Interviewer: The target is a DUF4304 domain-containing protein from Rhodobacterales.

Target sequence: MRLLVMSKLIEVAMASKSRKLRKSFKLILEPAMAEAGYVVDCPNFRRDRGDTLDVVDIQFWKEGGAFILNVARYVGPLEGLNGFSVPRDRIEIGMLPALRQDRIGPTKSKRMEKLVGWYKFDDIWDDQDSLDKLSEEVVGLLPQLEAWLEDGSMTPNISPESSTYP

Starting minibinder: MSRELREEAAVLLFRILRDARRGDRTRVTAREVDRIRRFLRDGATEAEARFIRRVLRIYRRYFRR

Predicted starting complex, target first:
């Protein structure tokens, strides 16, 4: 059916747009996270400290060309009244209460209507040098993440979820 | 083991809830949903079944209709 074919072509184009960035993350961001002690399960990262669990994910915008990092320090089980819990080595940040989460993004946004606080890469999606530079920029934010995990310090690139859109 | 099946179902169920809450496309595949349905049929307690049915209703509303 023509609608199904068009939907598939759009999905392939969007996947192709982020493919080079994901390769850049695999070569640059993932090793840096591993060196910092995270178990890498991209787009998810977990660092189990016993009493706490540091959880990060990379959230790509569903329309493509943008991403943001979600970060949390998790304390306690996810056991609920429904009888389920998620093992600590399988926890992903999207499973945690939102009020215990913040976001890593650029210090300011160039697009106000659709995306606030997200990294936008649709103008560099095919430029490997620019994508690698963006990946190194994200790695350069790891000290801000560590400060936030330590005591909740708000630094230029870390902001509440409520100050971003979507 | 029953614990392993239960844990896998939990991960998948919470991923569905995450994807719906974020307004994202789901990362949970149709085959994985079929595994949840099988667990519901064959292994779930009454409390688990109520939760699973609620999450599957969310899945149908947002992703599979």
């Amino acid at each position: 059916m023509r609608l199904l074919v068009m939907s598939k072509l759009i999905e392939v184009a969007m996947a192709s747009k982020s493919r080079k960035l994901r390769k850049s993350f695999k070569l640059i961001l993932e090793p840096a996270m591993a060196e910092a002690g995270y178990v890498v399960d991209c787009p998810n990262f977990r660092r189990d400290r016993g009493d706490t669990l540091d959880v990060v994910d990379i959230q790509f915008w569903k329309e493509g060309g943008a991403f943001i990092l979600n970060v949390a320090r998790y304390v306690g089980p996810l056991e609920g009244l429904n009888g389920f819990s998620v093992p600590r080595d399988r926890i992903e940040i999207g499973m945690l209460p939102a009020l215990r989460q913040d976001r890593i993004g650029p210090t300011k946004s160039k697009r106000m209507e659709k995306l606030v606080g997200w990294y936008k890469f649709d103008d560099i999606w095919d430029d490997q040098d620019s994508l690698d530079k963006l990946s190194e920029e994200v790695v350069g934010l790891l000290p801000q993440l560590e400060a936030w995990l330590e005591d909740g310090s708000m630094t230029p690139n870390i902001s509440p979820e409520s100050s971003t859109y979507p | 083991m029953s614990r392993e099946l239960r844990e896998e179902a939990a991960v998948l169920l919470f991923r569905i809830l995450r994807d719906a809450r974020r307004g994202d496309r789901t990362r949970v595949t149709a085959r994985e949903v079929d595994r949840i349905r099988r667990f519901l049929r064959d292994g779930a307690t009454e409390a688990e079944a109520r939760f699973i049915r609620r999450v599957l209703r969310i899945y149908r509303r947002y992703f599979r209709r």

Designer: Every structure here, and every verdict on whether binding improves, weakens or holds, comes from computation rather than measurement.

Interviewer: The first mutant is A47Q. What does the binder's Ala47 touch?

Designer: It sits in helix 3 and grazes the target's Asn82. The replacement is predicted to be harmless, with no real gain. Glutamine also reaches the target's Gly83, but both contacts are faint, probably too faint to matter. The starting sequence remains the working design.

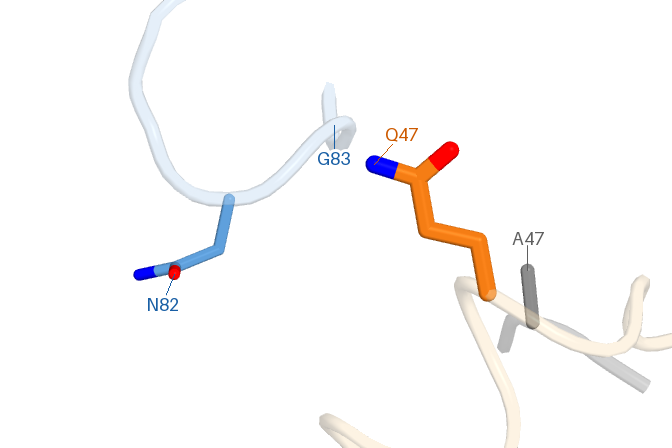
A47Q beside Asn82 and Gly83, with the old side chain in gray, the new one in orange and target residues in blue. Each close-up shows one of several predicted models, with close polar atoms joined by dashes; the text follows the consensus of the predictions, so the two can differ.

Interviewer: What about F39L, in helix 2?

Designer: Phe39 rests against the target's Phe84. Predicted affinity rises, and this becomes the working design. Leucine only brushes Phe84, while the binder's Phe14 gains contact with the target's Leu81 and its Arg21 loses a hydrogen bond to the target's Gly94 backbone. A smaller hydrophobic side chain may let the helices settle differently, though the contacts give no clear explanation.

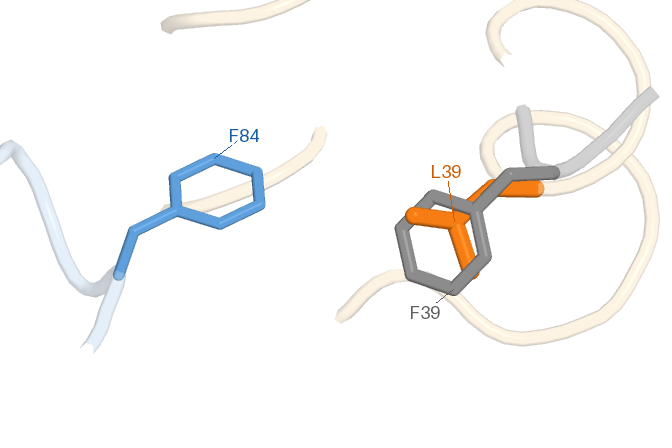
F39L with the target's Phe84.

Interviewer: How do E7R and F51K fare together?

Designer: Glu7, in helix 1, lies against the target's Pro87, and Phe51, in helix 3, against its Asn82 and Phe84. The pair is predicted to destabilize the complex greatly, leaving no reliable binding arrangement. Trading an aromatic ring for a charge beside Phe84 could be costly, but the two effects cannot be separated.

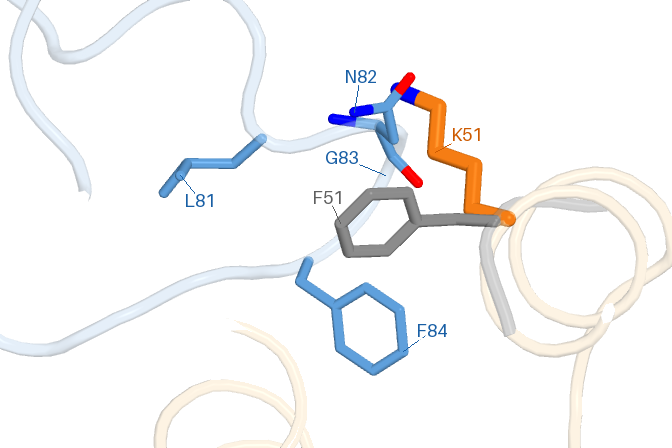
F51K overlaid on the earlier design's pose, with the target's Leu81, Asn82, Gly83 and Phe84.

Interviewer: And F14I?

Designer: Phe14, in helix 1, nestles against the target's Leu81 and Met95. This mutant is a far poorer predicted binder, with no dependable placement on the target. Isoleucine is hydrophobic too, but it is shorter and branches near the backbone, so it probably cannot fill the ring's space.

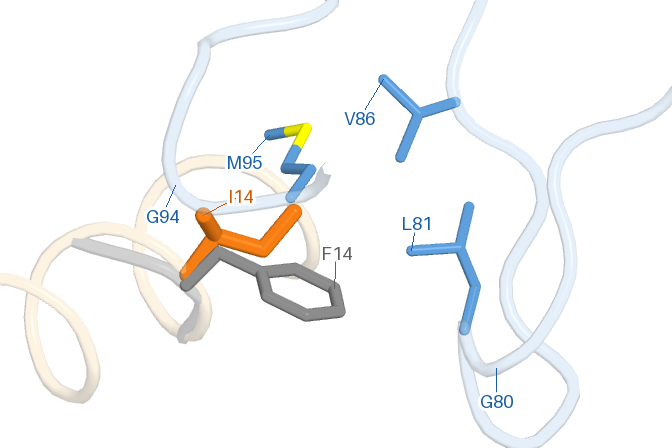
F14I overlaid on the earlier design's pose, with target residues including Leu81, Val86 and Met95.

Interviewer: What happens with R6P?

Designer: Arg6, early in helix 1, has only a glancing contact with the target's Phe84. Predicted affinity falls sharply, and the binder's position becomes uncertain. Proline lacks the backbone hydrogen that a helix uses for bonding, so distortion of helix 1 seems likelier than the loss of that small contact.

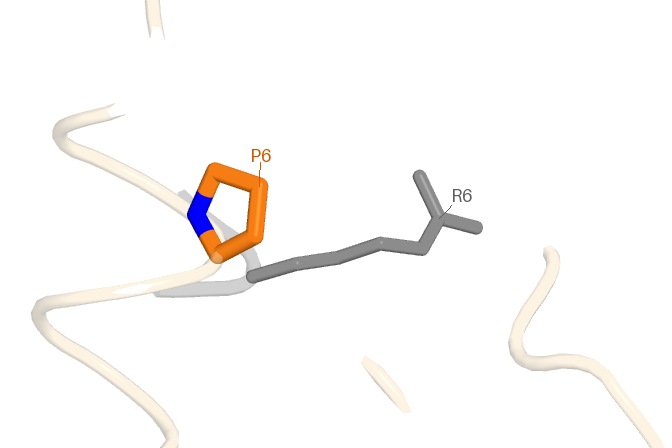
R6P overlaid on the earlier design's pose, with no target residue near enough to draw.

Interviewer: Now E7R is paired with R25Y.

Designer: Glu7 contacts the target's Pro87, while Arg25, in a binder loop, forms a salt bridge with the target's Glu11. The combination is predicted to be harmful. Arg7 still meets Pro87, and Tyr25 leans on the target's Lys62, with the salt bridge gone. Either that loss or the charge reversal could be responsible. Since a pose survives here with Arg7, suspicion for the earlier collapse leans toward F51K.

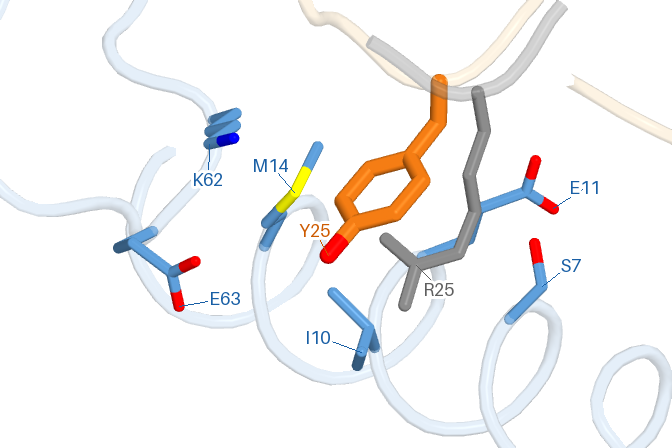
R25Y with target residues including Glu11, Met14, Lys62 and Glu63.

Interviewer: What about R21Y with E48I?

Designer: Arg21, in helix 1, has no lasting target contact at this stage, and Glu48, in helix 3, lies against the target's Phe84. Together they make a much poorer predicted binder, without a trustworthy pose. Branched isoleucine might fit badly beside Phe84, but tyrosine could also be the trouble.

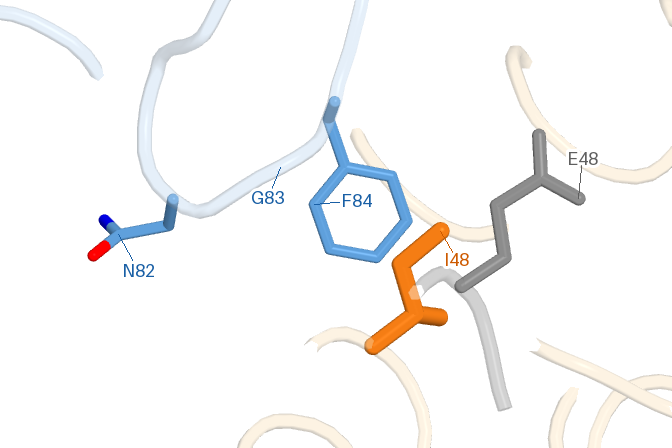
E48I with the target's Asn82, Gly83 and Phe84.

Interviewer: And V11I?

Designer: Val11, in helix 1, sits against the target's Arg90 and Met95. The replacement is predicted to stabilize the complex and joins the working design. Isoleucine keeps both partners, and its extra carbon plausibly fills the space more snugly. Elsewhere, the binder's Glu8 gains a salt bridge to Arg90, its Leu39 presses on the target's Phe84, and its Arg54 hydrogen-bonds to the target's Asn82.

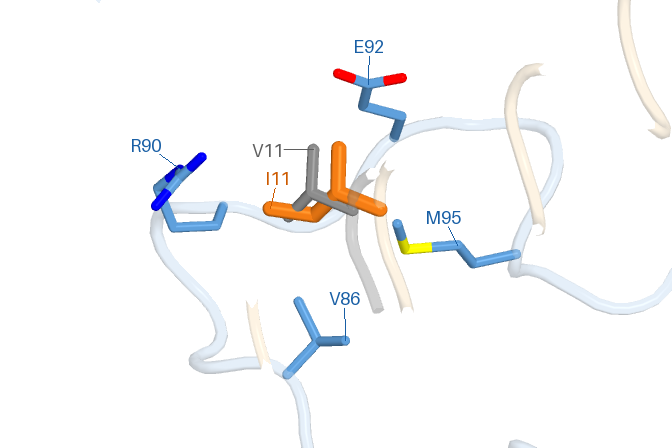
V11I with the target's Val86, Arg90, Glu92 and Met95.

Interviewer: What does R18H do?

Designer: Arg18, in helix 1, forms a salt bridge with the target's Glu92. Predicted affinity falls. Histidine lies against the target's Gly94 instead, and the binder's Arg54 loses its hydrogen bond. A shorter, mostly uncharged side chain may suit this acidic neighborhood less well.

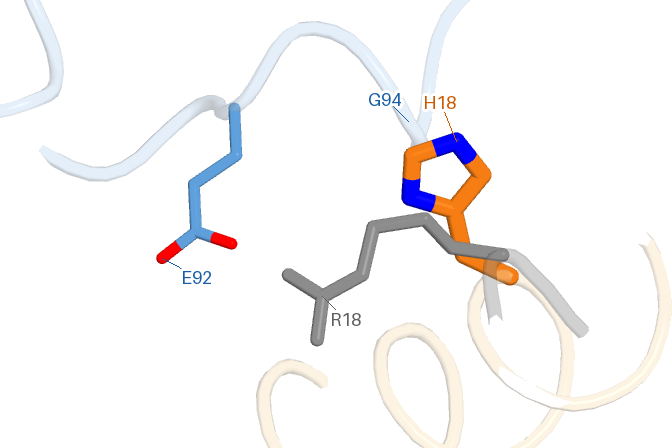
R18H with the target's Glu92 and Gly94.

Interviewer: And R18K, at the same position?

Designer: Again the starting point is the arginine paired with Glu92. This time predicted affinity holds about steady, and the working design keeps arginine. Lysine also shifts to Gly94, losing both the salt bridge and the Arg54 hydrogen bond, so those losses alone cannot explain histidine's result. A long, positively charged side chain may be enough.

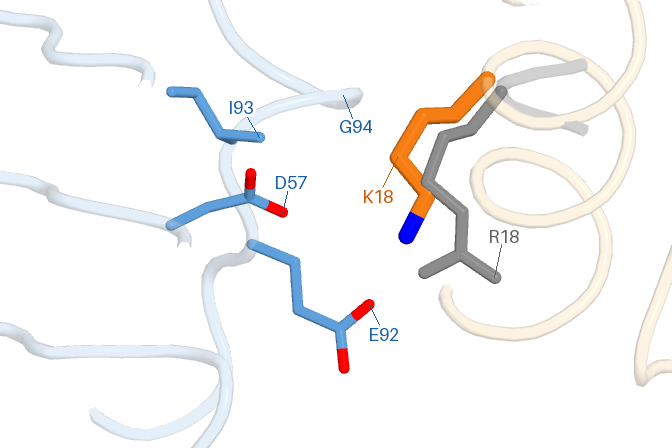
R18K with the target's Asp57, Glu92, Ile93 and Gly94.

Interviewer: What about R54E?

Designer: Arg54, in helix 3, donates that hydrogen bond to the target's Asn82. Reversing its charge is predicted to be harmless, though not helpful enough to keep. Glutamate finds no stable partner on the target, which suggests the bond contributes little.

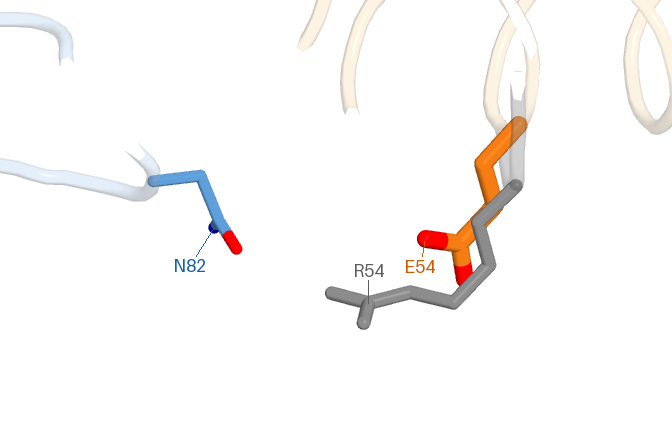
R54E with the target's Asn82.

Interviewer: How about I11F with E48S?

Designer: Ile11 contacts the target's Arg90 and Met95, and Glu48 its Phe84. The pair is predicted to be very harmful, and no convincing complex emerges. Phenylalanine may overfill a space that suits isoleucine, or serine may be too short to cover Phe84. Neither is tested alone.

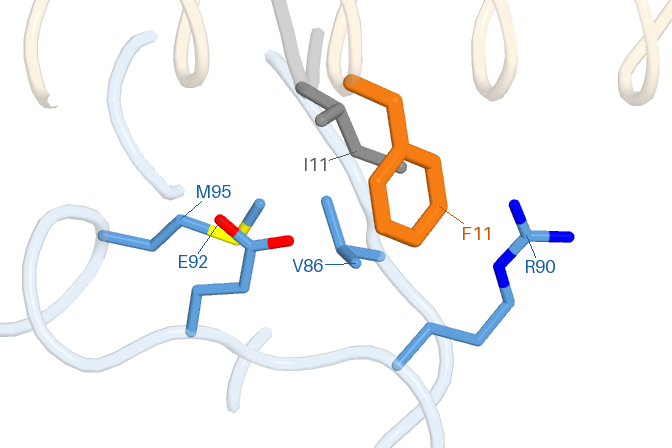
I11F with the target's Val86, Arg90, Glu92 and Met95.

Interviewer: And A9M with R15H?

Designer: Both are in helix 1, where Ala9 skims the target's Phe84 and Arg15 makes a salt bridge with its Glu92. Predicted affinity falls steeply, and the binder has no well-defined placement. Histidine would probably weaken the charge pairing, and methionine could crowd Phe84, so the blame stays unassigned.

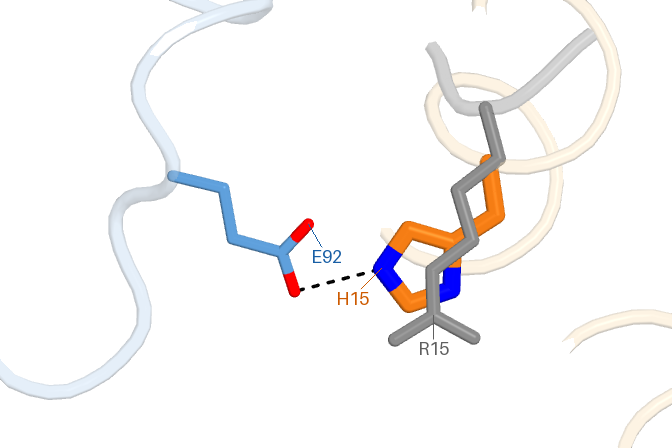
R15H with the target's Glu92.

Interviewer: What does E7D give?

Designer: Glu7 rests on the target's Pro87. The mutant is a poorer predicted binder. Aspartate keeps that contact, but the binder's Arg15 now sits near the target's like-charged Arg90, and the Arg54 hydrogen bond disappears. Aspartate is shorter and less favorable in helices than glutamate, so it may shift helix 1 despite preserving the charge.

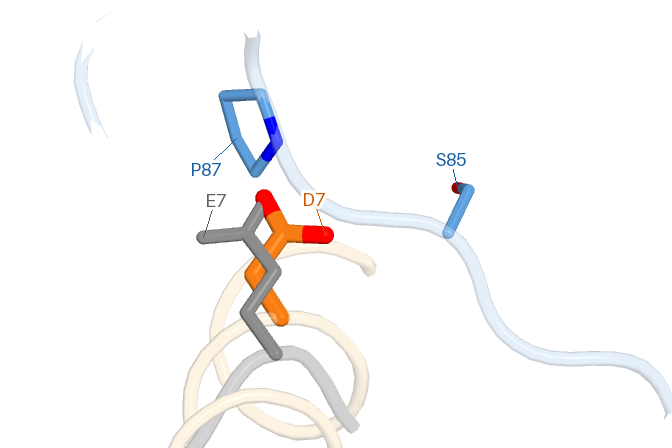
E7D with the target's Ser85 and Pro87.

Interviewer: Back to position 14, with F14V.

Designer: The ring still lies against the target's Leu81 and Met95. Valine is predicted to destabilize the complex severely, with no credible pose remaining. Taken with isoleucine, this suggests that hydrophobicity alone is insufficient and that the site needs phenylalanine's reach or flat shape.

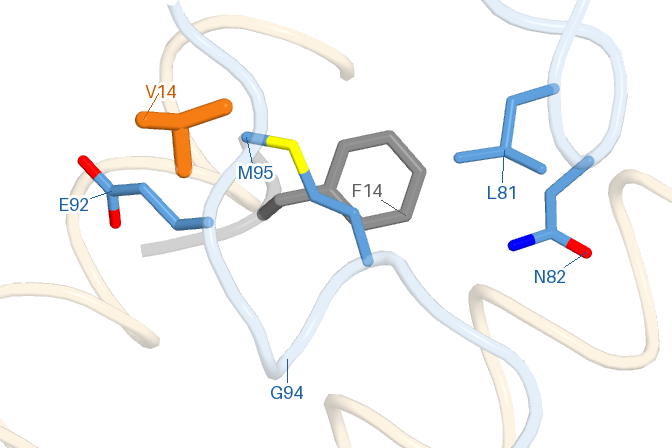
F14V with target residues including Leu81, Gly94 and Met95.

Interviewer: And A10H?

Designer: Ala10, in helix 1, sits directly against the target's Phe84. Histidine is predicted to be very harmful, leaving the docking unresolved. The helix probably passes too close to this target loop to leave room for a ring.

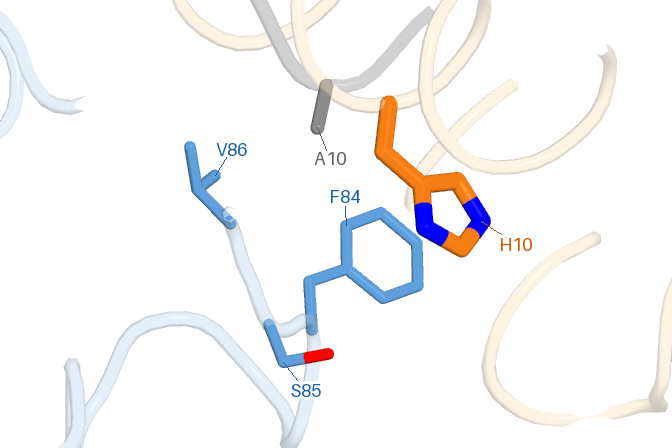
A10H with the target's Phe84, Ser85 and Val86.

Interviewer: What about A10G together with A47Q?

Designer: Ala10 contacts the target's Phe84, while Ala47 grazes its Asn82 and Gly83. Predicted affinity rises greatly, and both enter the working design. Gly10 only brushes Phe84 and the target's Ser85, and Gln47 settles against Asn82. The binder's Ala9 and Phe14 now press on Phe84, and its Ile11 reaches the target's Pro87. In exchange, Ile11 leaves Met95, Leu39 loosens from Phe84, and Arg54 loses its hydrogen bond.

Removing the methyl group may let helix 1 approach more closely, which would fit the histidine result. A47Q alone made little difference, pointing toward glycine, but that was in an earlier design, and the two may cooperate.

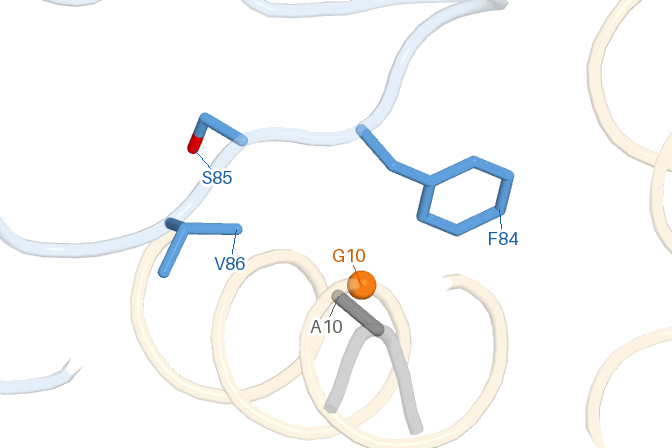
A10G with the target's Phe84, Ser85 and Val86.

Interviewer: And E48Q with F63E?

Designer: Glu48 lies against the target's Gly83 and Phe84, while Phe63, near the end of helix 3, has no persistent target contact. The pair is predicted to be helpful and is carried forward. Gln48 retains those contacts and adds a hydrogen bond to the Gly83 backbone, plausibly because its amide can donate one where glutamate cannot. The binder's Phe14 also reaches the target's Ser85. Glu63 stays clear of the target, but an indirect contribution cannot be excluded.

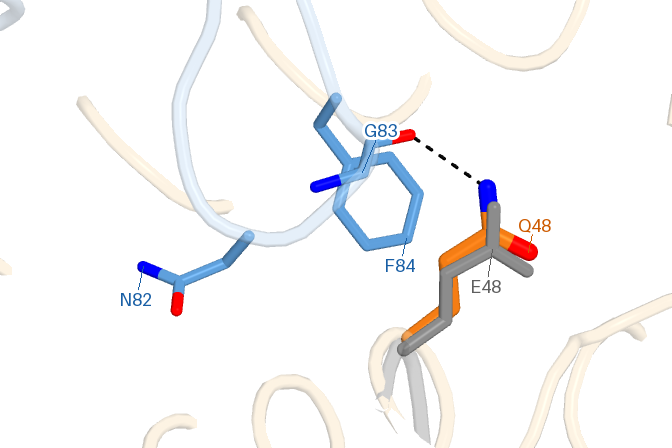
E48Q with the target's Asn82, Gly83 and Phe84.

Interviewer: Which design is best overall?

Designer: That one, carrying A10G, V11I, F39L, A47Q, E48Q and F63E. It is a far better predicted binder than the start, with a confidently modelled interface.

Final sequence: MSRELREEAGILLFRILRDARRGDRTRVTAREVDRIRRLLRDGATEQQARFIRRVLRIYRRYERR

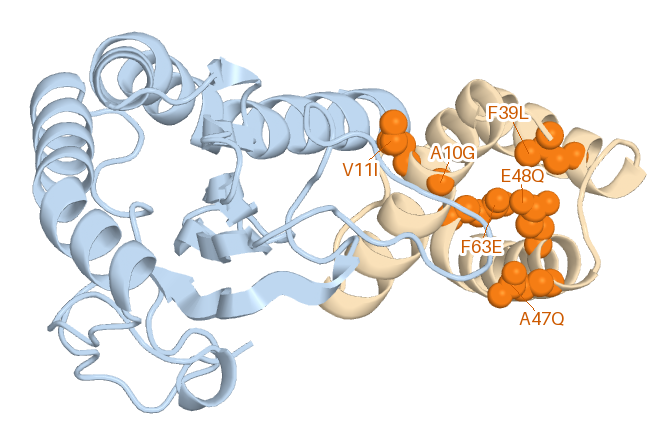
The final complex, with the target in pale blue, the binder in pale orange and side chains that differ from the start as orange spheres.

Interviewer: So what does this target want from a binder?

Designer: The predictions favor close packing around the target loop from Leu81 to Pro87. Its Phe84 is surrounded by binder residues including Ala9, Leu13, Phe14, Phe51 and Ile52. Binder position 14 favors a large aromatic ring, which also reaches the target's Leu81, Val86, Met95 and Leu96. Position 10 favors a tiny residue, position 11 isoleucine, and position 39 leucine over phenylalanine. Glutamines at 47 and 48 suit the target's Asn82 and Gly83, although each gain came with a second replacement.

Around that core, the models favor complementary charges: the binder's Glu8 with the target's Arg90, Arg15 and Arg18 with its Glu92, and Arg22 with its Asp57. Lysine can serve at 18, and the hydrogen bond from position 54 appears dispensable.

The predictions argue against proline at 6, aspartate at 7, bulk at 10, smaller branched residues at 14 and histidine at 18. Lysine at 51, phenylalanine at 11, histidine at 15, and isoleucine or serine at 48 are also suspect, though each is seen only in a pair.